The target is a carrier domain-containing protein from Candidatus Kaiserbacteria.

Target sequence: MKKTIQQKVLDIIRDLSRSEKKLDDHTLLSVKYLDEGIIDSFTLVEMIATLEQRFGIKFSAGELTSQTFRTLAGVITIVEKNLAEQKK

Starting binder: SEIEKELAAAAALFLRRKGDSEEAIELLRAFYIRMKREGLSKEELRFLIKIFFDGMKKRARKGKFKVKFTEEALDELGKIFFEVLDEVYSQ

A model of the two together, with the target as the first chain:
């Protein structure tokens, strides 16, 4: 069974997370992951690099600093946008 | 925090795009200009940058990154971060 983009991102974040809290998928998608301590700034650098590598995409500076990039739901949206742009 | 997010975003742009850093430099310059306008001193920001890179290097030494970030690359990147900081705060 092929994993969705959402599930791939969630798996990556759970692998990288230092948090001992178990959050359900809906909560994890909606929280501001840096503010809530789900990941730290060092892990954020790795998350960005990992996402670029795994999906074969490159984030822009505008995307990385946007309010959208502050939640995993937003990150997934940006990944989907970048993947759609590649296929054109 | 916003400072941590901005440092992480800039670092990510540099580390994956070694040959094309113009976008990352412009992000850093804009960020430092904002911090200066908000009253953050050069020395306060220098300290935060040092802490950020010290943490990155410690994690790299432990082999904790799935993507290879060498200490040498991080040292070089830190020099760029400080050069841009000095440039912005000299104005």
């Amino acid at each position: 069974m092929k994993k969705t983009i959402q599930q791939k991102v969630l798996d990556i974040i759970r692998d990288l997370s230092r948090s001992e809290k178990k959050l359900d998928d809906h909560t994890l998608l909606s929280v501001k992951y840096l503010d809530e301590g789900i990941i730290d700034s060092f892990t954020l650098v790795e998350m960005i690099a990992t996402l670029e590598q795994r999906f074969g995409i490159k984030f822009s500076a505008g995307e990385l600093t946007s309010q959208t990039f502050r939640t995993l739901a937003g990150v997934i949206t940006i990944v989907e946008k970048n993947l759609a742009e590649q296929k054109k | 925090s916003e400072i941590e997010k901005e440092l992480a975003a800039a670092a990510a742009l540099f580390l994956r795009r070694k040959g094309d850093s113009e976008e990352a430099i412009e992000l850093l310059r804009a960020f430092y200009i904002r911090m200066k306008r908000e009253g953050l001193s050069k020395e306060e920001l220098r300290f935060l940058i040092k802490i950020f890179f010290d943490g990155m290097k410690k994690r790299a030494r432990k082999g904790k990154f799935k993507v290879k970030f060498t200490e040498e690359a991080l040292d070089e990147l830190g020099k760029i971060f400080f050069e841009v900081l000095d440039e912005v705060y000299s104005q």

Every structure here is a computer model, and every effect on binding is predicted from those models rather than measured.

What happens with L13→H, in the binder's first helix? The candidate is predicted to bind much more weakly. L13 rests against the target's A61 and L64, and the histidine version yields no reliable bound arrangement. A polar ring probably suits this greasy patch poorly.

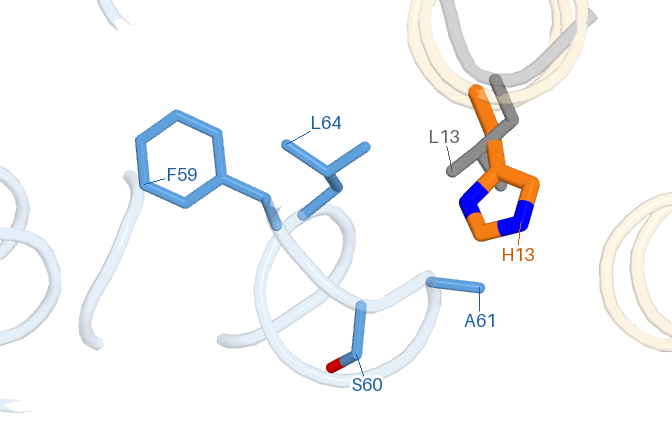
L13→H beside target F59, S60, A61 and L64, with the old side chain gray, the new one orange and the target's residues blue. These views use one predicted model apiece and draw its polar contacts as dashes; the text follows the consensus of the predictions, so the two can differ.

How about K64→E, in the binder's loop? Tighter binding is predicted, so this candidate becomes the parent sequence. The lysine only grazes target E46, whereas the glutamate forms a salt bridge with target R18. Reversing the charge seems to give an idle position a partner. Binder R59 also gains contact with R18, and binder K66 with target L16.

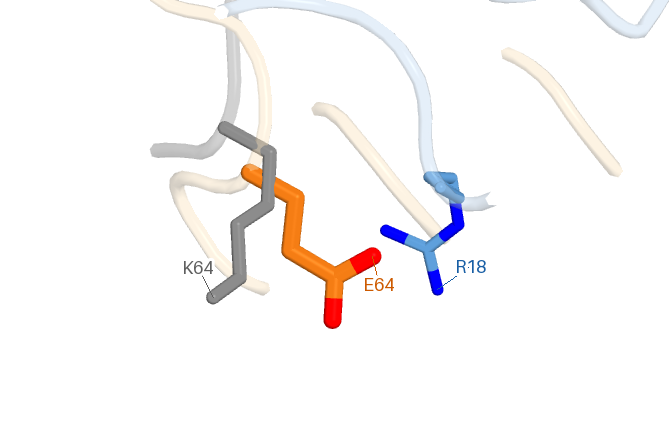
K64→E near target R18.

What does A8→L do in the first helix? It is predicted to destabilize the complex severely. The alanine sits against target L44, and with leucine the binder cannot be placed with confidence. Both side chains are hydrophobic, so lack of room is the likely problem.

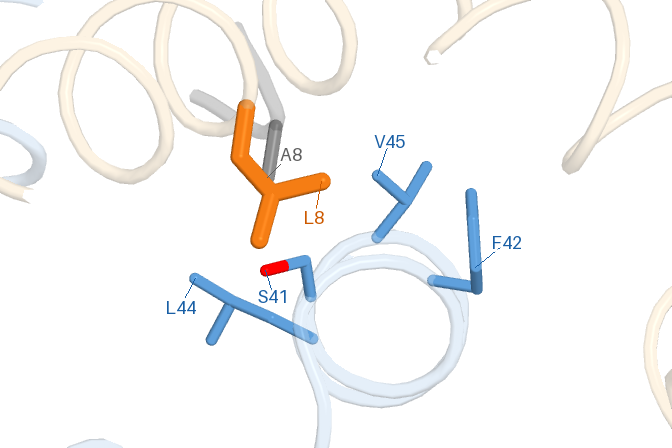
A8→L with target S41, F42, L44 and V45.

And E4→Y + F65→V, one in the first helix and one in the loop? Predicted binding is far weaker. In the parent sequence, E4 hardly reaches target S41, while F65 lies against target F42 and E46. Losing that aromatic ring is a plausible cause, but the swaps come together and leave no trustworthy model to inspect.

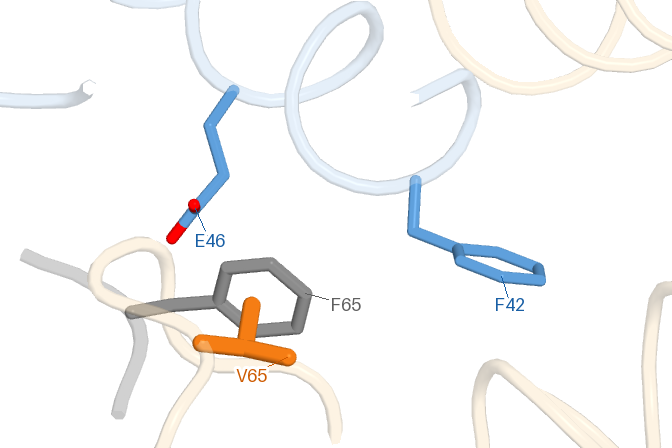
F65→V beside target F42 and E46.

What comes of F69→W, further along the loop? The swap is predicted to stabilize the complex and joins E64 in the parent sequence. Tryptophan keeps the phenylalanine's contacts with target V45 and E46 and extends to A49, so the larger ring probably covers more of that helix. Meanwhile, binder R16 takes over from R17 in hydrogen bonding to the backbone of target F59.

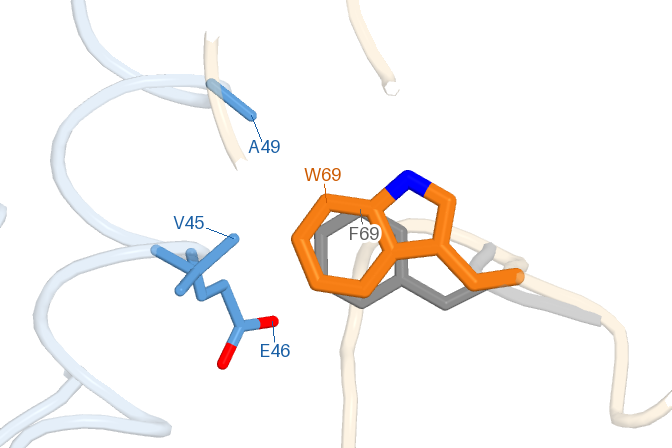
F69→W against target V45, E46 and A49.

How does L13→H fare with E64 and W69 present? Again the candidate is predicted to bind much more weakly. The histidine hydrogen bonds to the backbone of target F59 and touches S60, but gives up leucine's contacts with A61 and L64. The polar bond apparently cannot repay the lost hydrophobic packing.

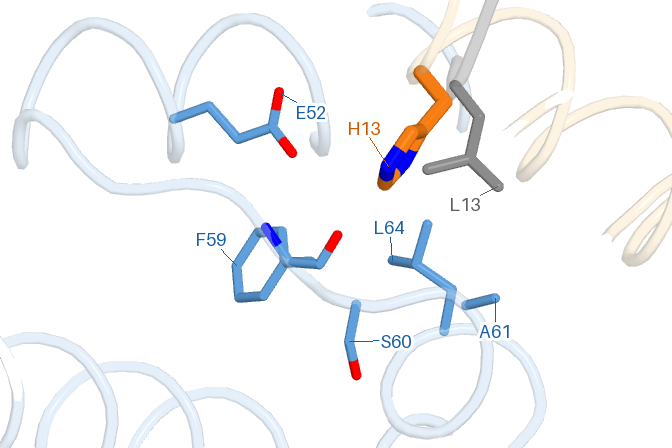
L13→H among target E52, F59, S60, A61 and L64.

Suppose the loop takes E64→A + F65→I? The prediction is a strongly destabilized complex. Alanine cannot keep the salt bridge to target R18, and isoleucine still touches target E46 but loses F42. Either loss could matter, and the pair does not separate them.

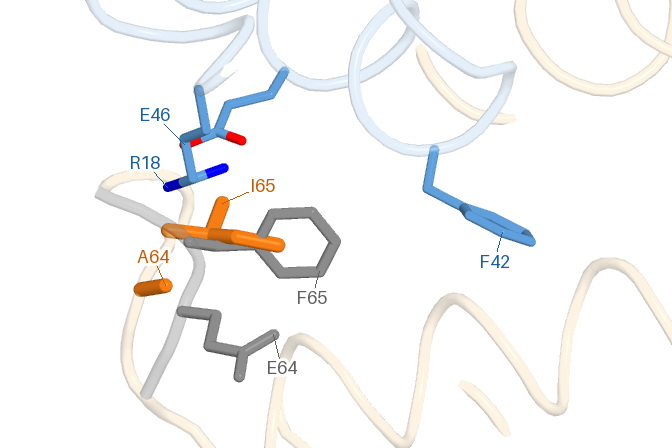
E64→A + F65→I with target R18, F42 and E46.

What about K5→D + L13→Q, both in the first helix? This pair is predicted to bind far more weakly. Aspartate keeps contact with target L34 and trades lysine's hydrogen bond to the T65 backbone for one to S41, ending a close approach to the like-charged R70. Glutamine still touches target A61 and L64 and bonds to the F59 backbone. The contacts show no obvious defect, though the histidine results cast suspicion on a polar group at position 13.

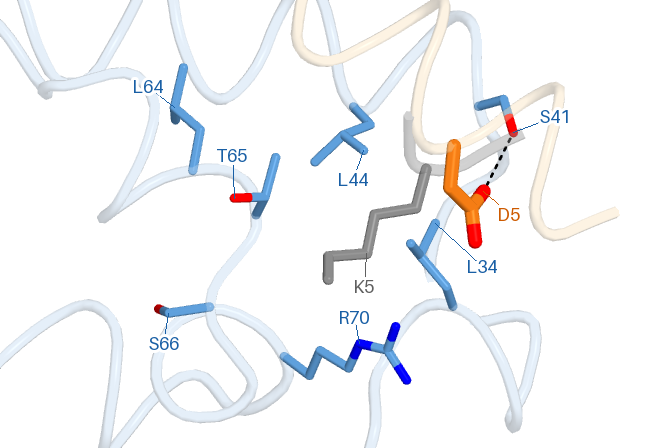
K5→D with target L34, S41, L44, L64, T65, S66 and R70.

Where does L27→F + E64→V lead, pairing the second helix with the loop? It leads to weaker predicted binding. Phenylalanine meets the same target residues as leucine, A61 and T65, while valine merely brushes target R18. The missing salt bridge is the likelier cost, although neither swap is tested alone.

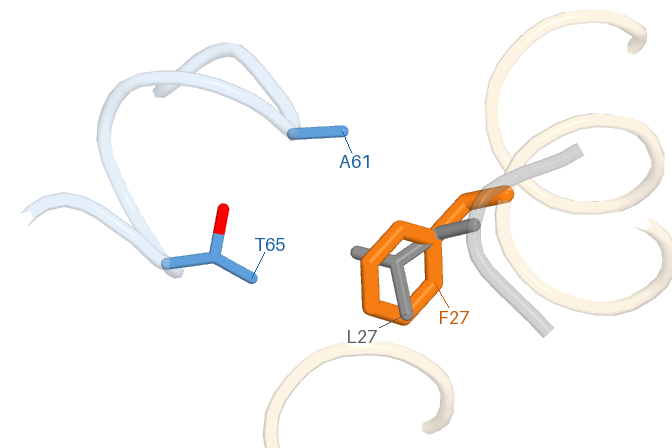
L27→F beside target A61 and T65.

What does R16→I bring to the first helix? A large loss of stability is predicted for the complex. Arginine forms a salt bridge with target E52, lies along K58 and hydrogen bonds to the F59 backbone. Isoleucine instead settles against I48, A49 and E52, with no charge to offer. Binder R17 picks up the salt bridge, apparently without making up the difference.

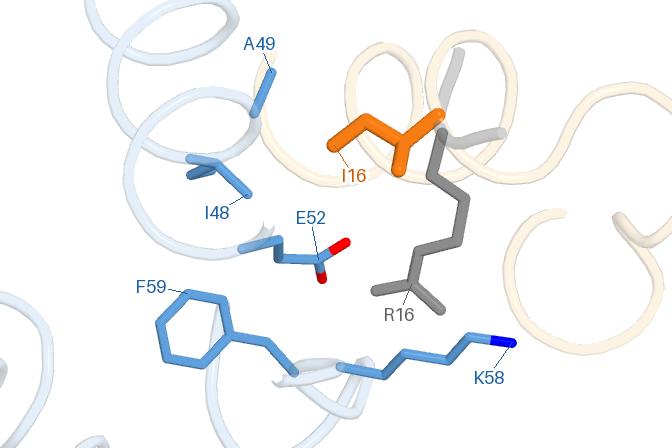
R16→I with target I48, A49, E52, K58 and F59.

And R16→H at the same spot? It too is predicted to bind much more weakly. Histidine touches target A49 and hydrogen bonds to E52, with R17 again supplying the salt bridge. A short, mostly neutral ring seems a poor substitute for arginine's long, charged side chain.

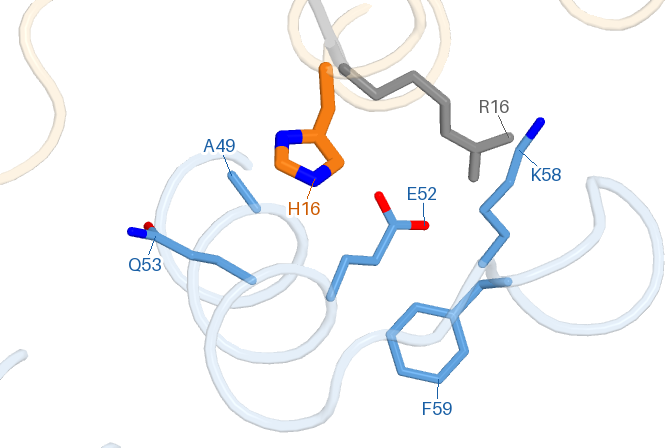
R16→H with target A49, E52, Q53, K58 and F59.

What follows from E4→Q, near the binder's N-terminus? The swap is predicted to destabilize the complex. Glutamate rests on target S41 in the current parent sequence, while glutamine scarcely reaches it, and binder K5 loses contact with target R70. These small shifts do not clearly explain the result.

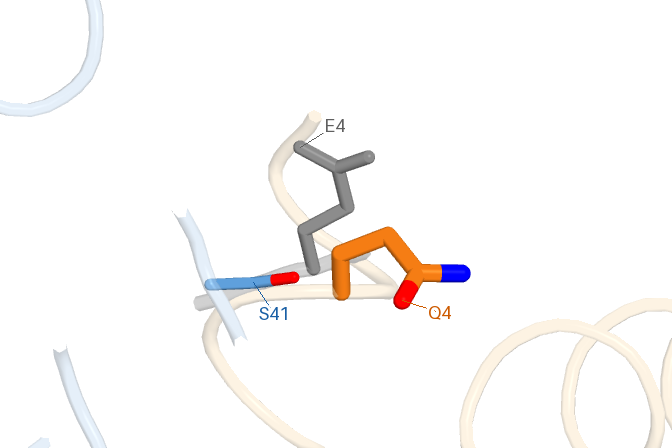
E4→Q near target S41.

How does the loop respond to K66→F? Predicted binding weakens sharply. Phenylalanine keeps the contact with target L16 and the backbone hydrogen bond to E46, and adds packing on E46, but loses lysine's salt bridge with target D15. That charge pair appears to be worth more than the added ring.

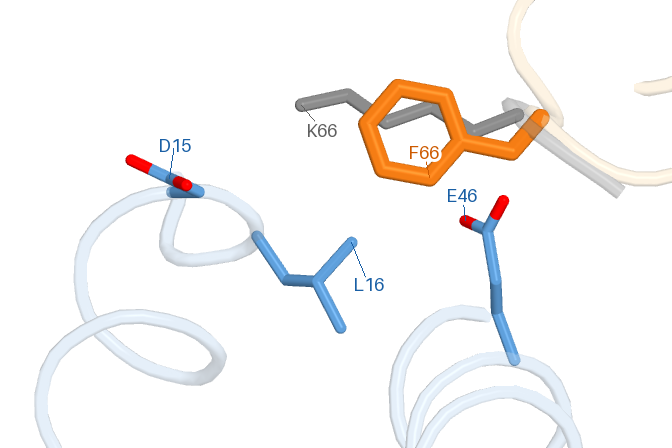
K66→F beside target D15, L16 and E46.

What of E6→K + R16→K in the first helix? Together they are predicted to destabilize the complex greatly. K6 settles against target T65, which the glutamate only skims. K16 touches target E52 but leaves the salt bridge, the K58 contact and the F59 backbone bond to binder R17. Positive charge alone may be insufficient at position 16, though K6 could share the blame.

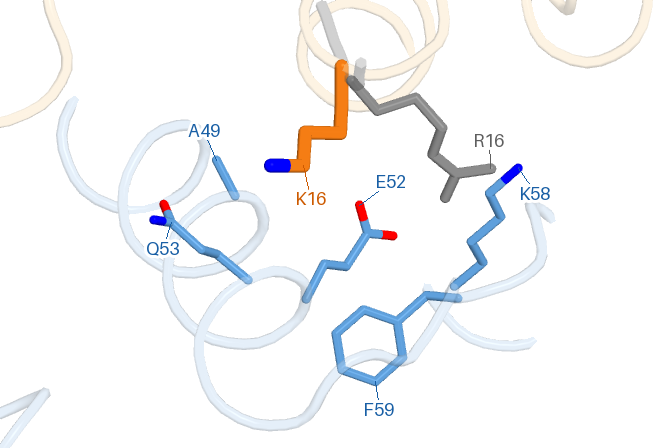
R16→K with target A49, E52, Q53, K58 and F59.

What happens when the third helix takes M56→F? The candidate is predicted to bind more weakly. Both side chains contact target F42 and V45, so the local partners offer no explanation. Flexible methionine may fit better than a rigid ring, and binder E4 and K5 do lose their contacts with target S41 and R70, respectively.

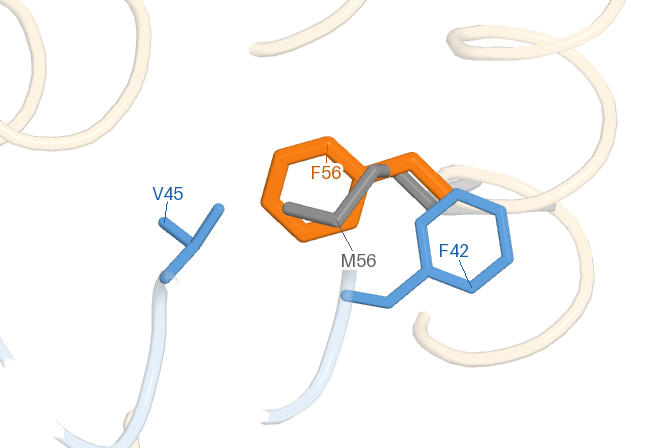
M56→F against target F42 and V45.

How about K5→D + A9→I in the first helix? This candidate is predicted to bind more tightly and becomes the parent sequence. Aspartate stays against target L34, hydrogen bonds to S41 through both side chain and backbone, and removes the positive charge near R70. Isoleucine meets target L64 as alanine does, but with more hydrophobic surface. Binder A8 and A12 also gain contact with target S41 and V45, respectively. Neither swap can claim sole credit, but D5 is evidently tolerated, which points to L13→Q as the trouble in the earlier pair.

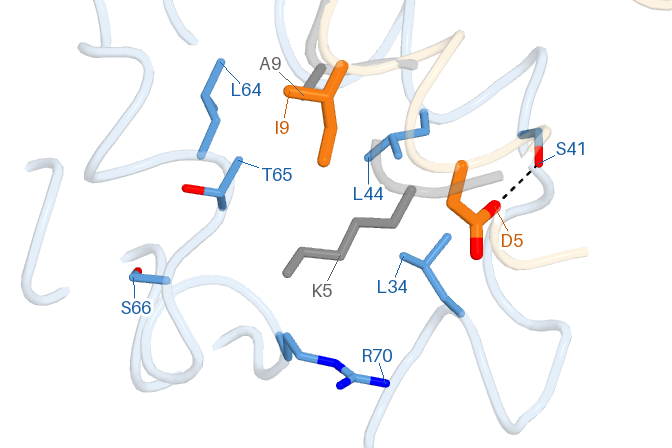
K5→D + A9→I with target L34, S41, L44, L64, T65, S66 and R70.

What does L13→H do alongside D5 and I9? Once more, much weaker binding is predicted. Histidine keeps target L64 but loses A61, while binder A11 loses target V45 and binder E23 loses S60. A polar ring again seems to disturb a site that leucine fills well.

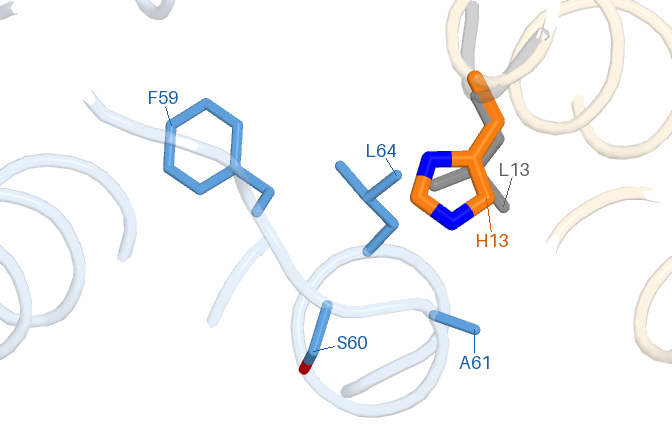
L13→H beside target F59, S60, A61 and L64.

The best design therefore carries K5→D + A9→I + K64→E + F69→W. It is predicted to bind far more tightly than the starting binder, and its interface is modelled with confidence.

Final binder: SEIEDELAIAAALFLRRKGDSEEAIELLRAFYIRMKREGLSKEELRFLIKIFFDGMKKRARKGEFKVKWTEEALDELGKIFFEVLDEVYSQ

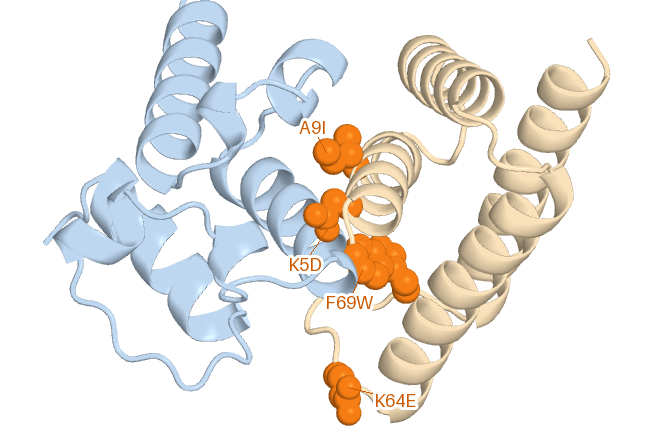
The whole final complex, with the target pale blue, the binder pale orange and the side chains that differ from the start as orange spheres.

What does this target want from a binder? The predictions favor a hydrophobic center with carefully sized side chains. In the binder's first helix, that means small A8 against target L44 and L13 against A61 and L64, with I9 on L64 and D5 at S41 favored as a pair. Around target F42, V45 and A49, they favor flexible M56 and the broad ring of W69. F65 is probably worth keeping too, although it is only ever replaced alongside another swap.

Around that center, the predictions favor matched charges: binder R16 with target E52, binder E64 with target R18, and binder K66 with target D15. They also prefer glutamate to glutamine at position 4. They disfavor extra bulk at 8, an aromatic ring at 56, polar side chains at 13, and swaps that give up those salt bridges, even when new contacts appear in exchange.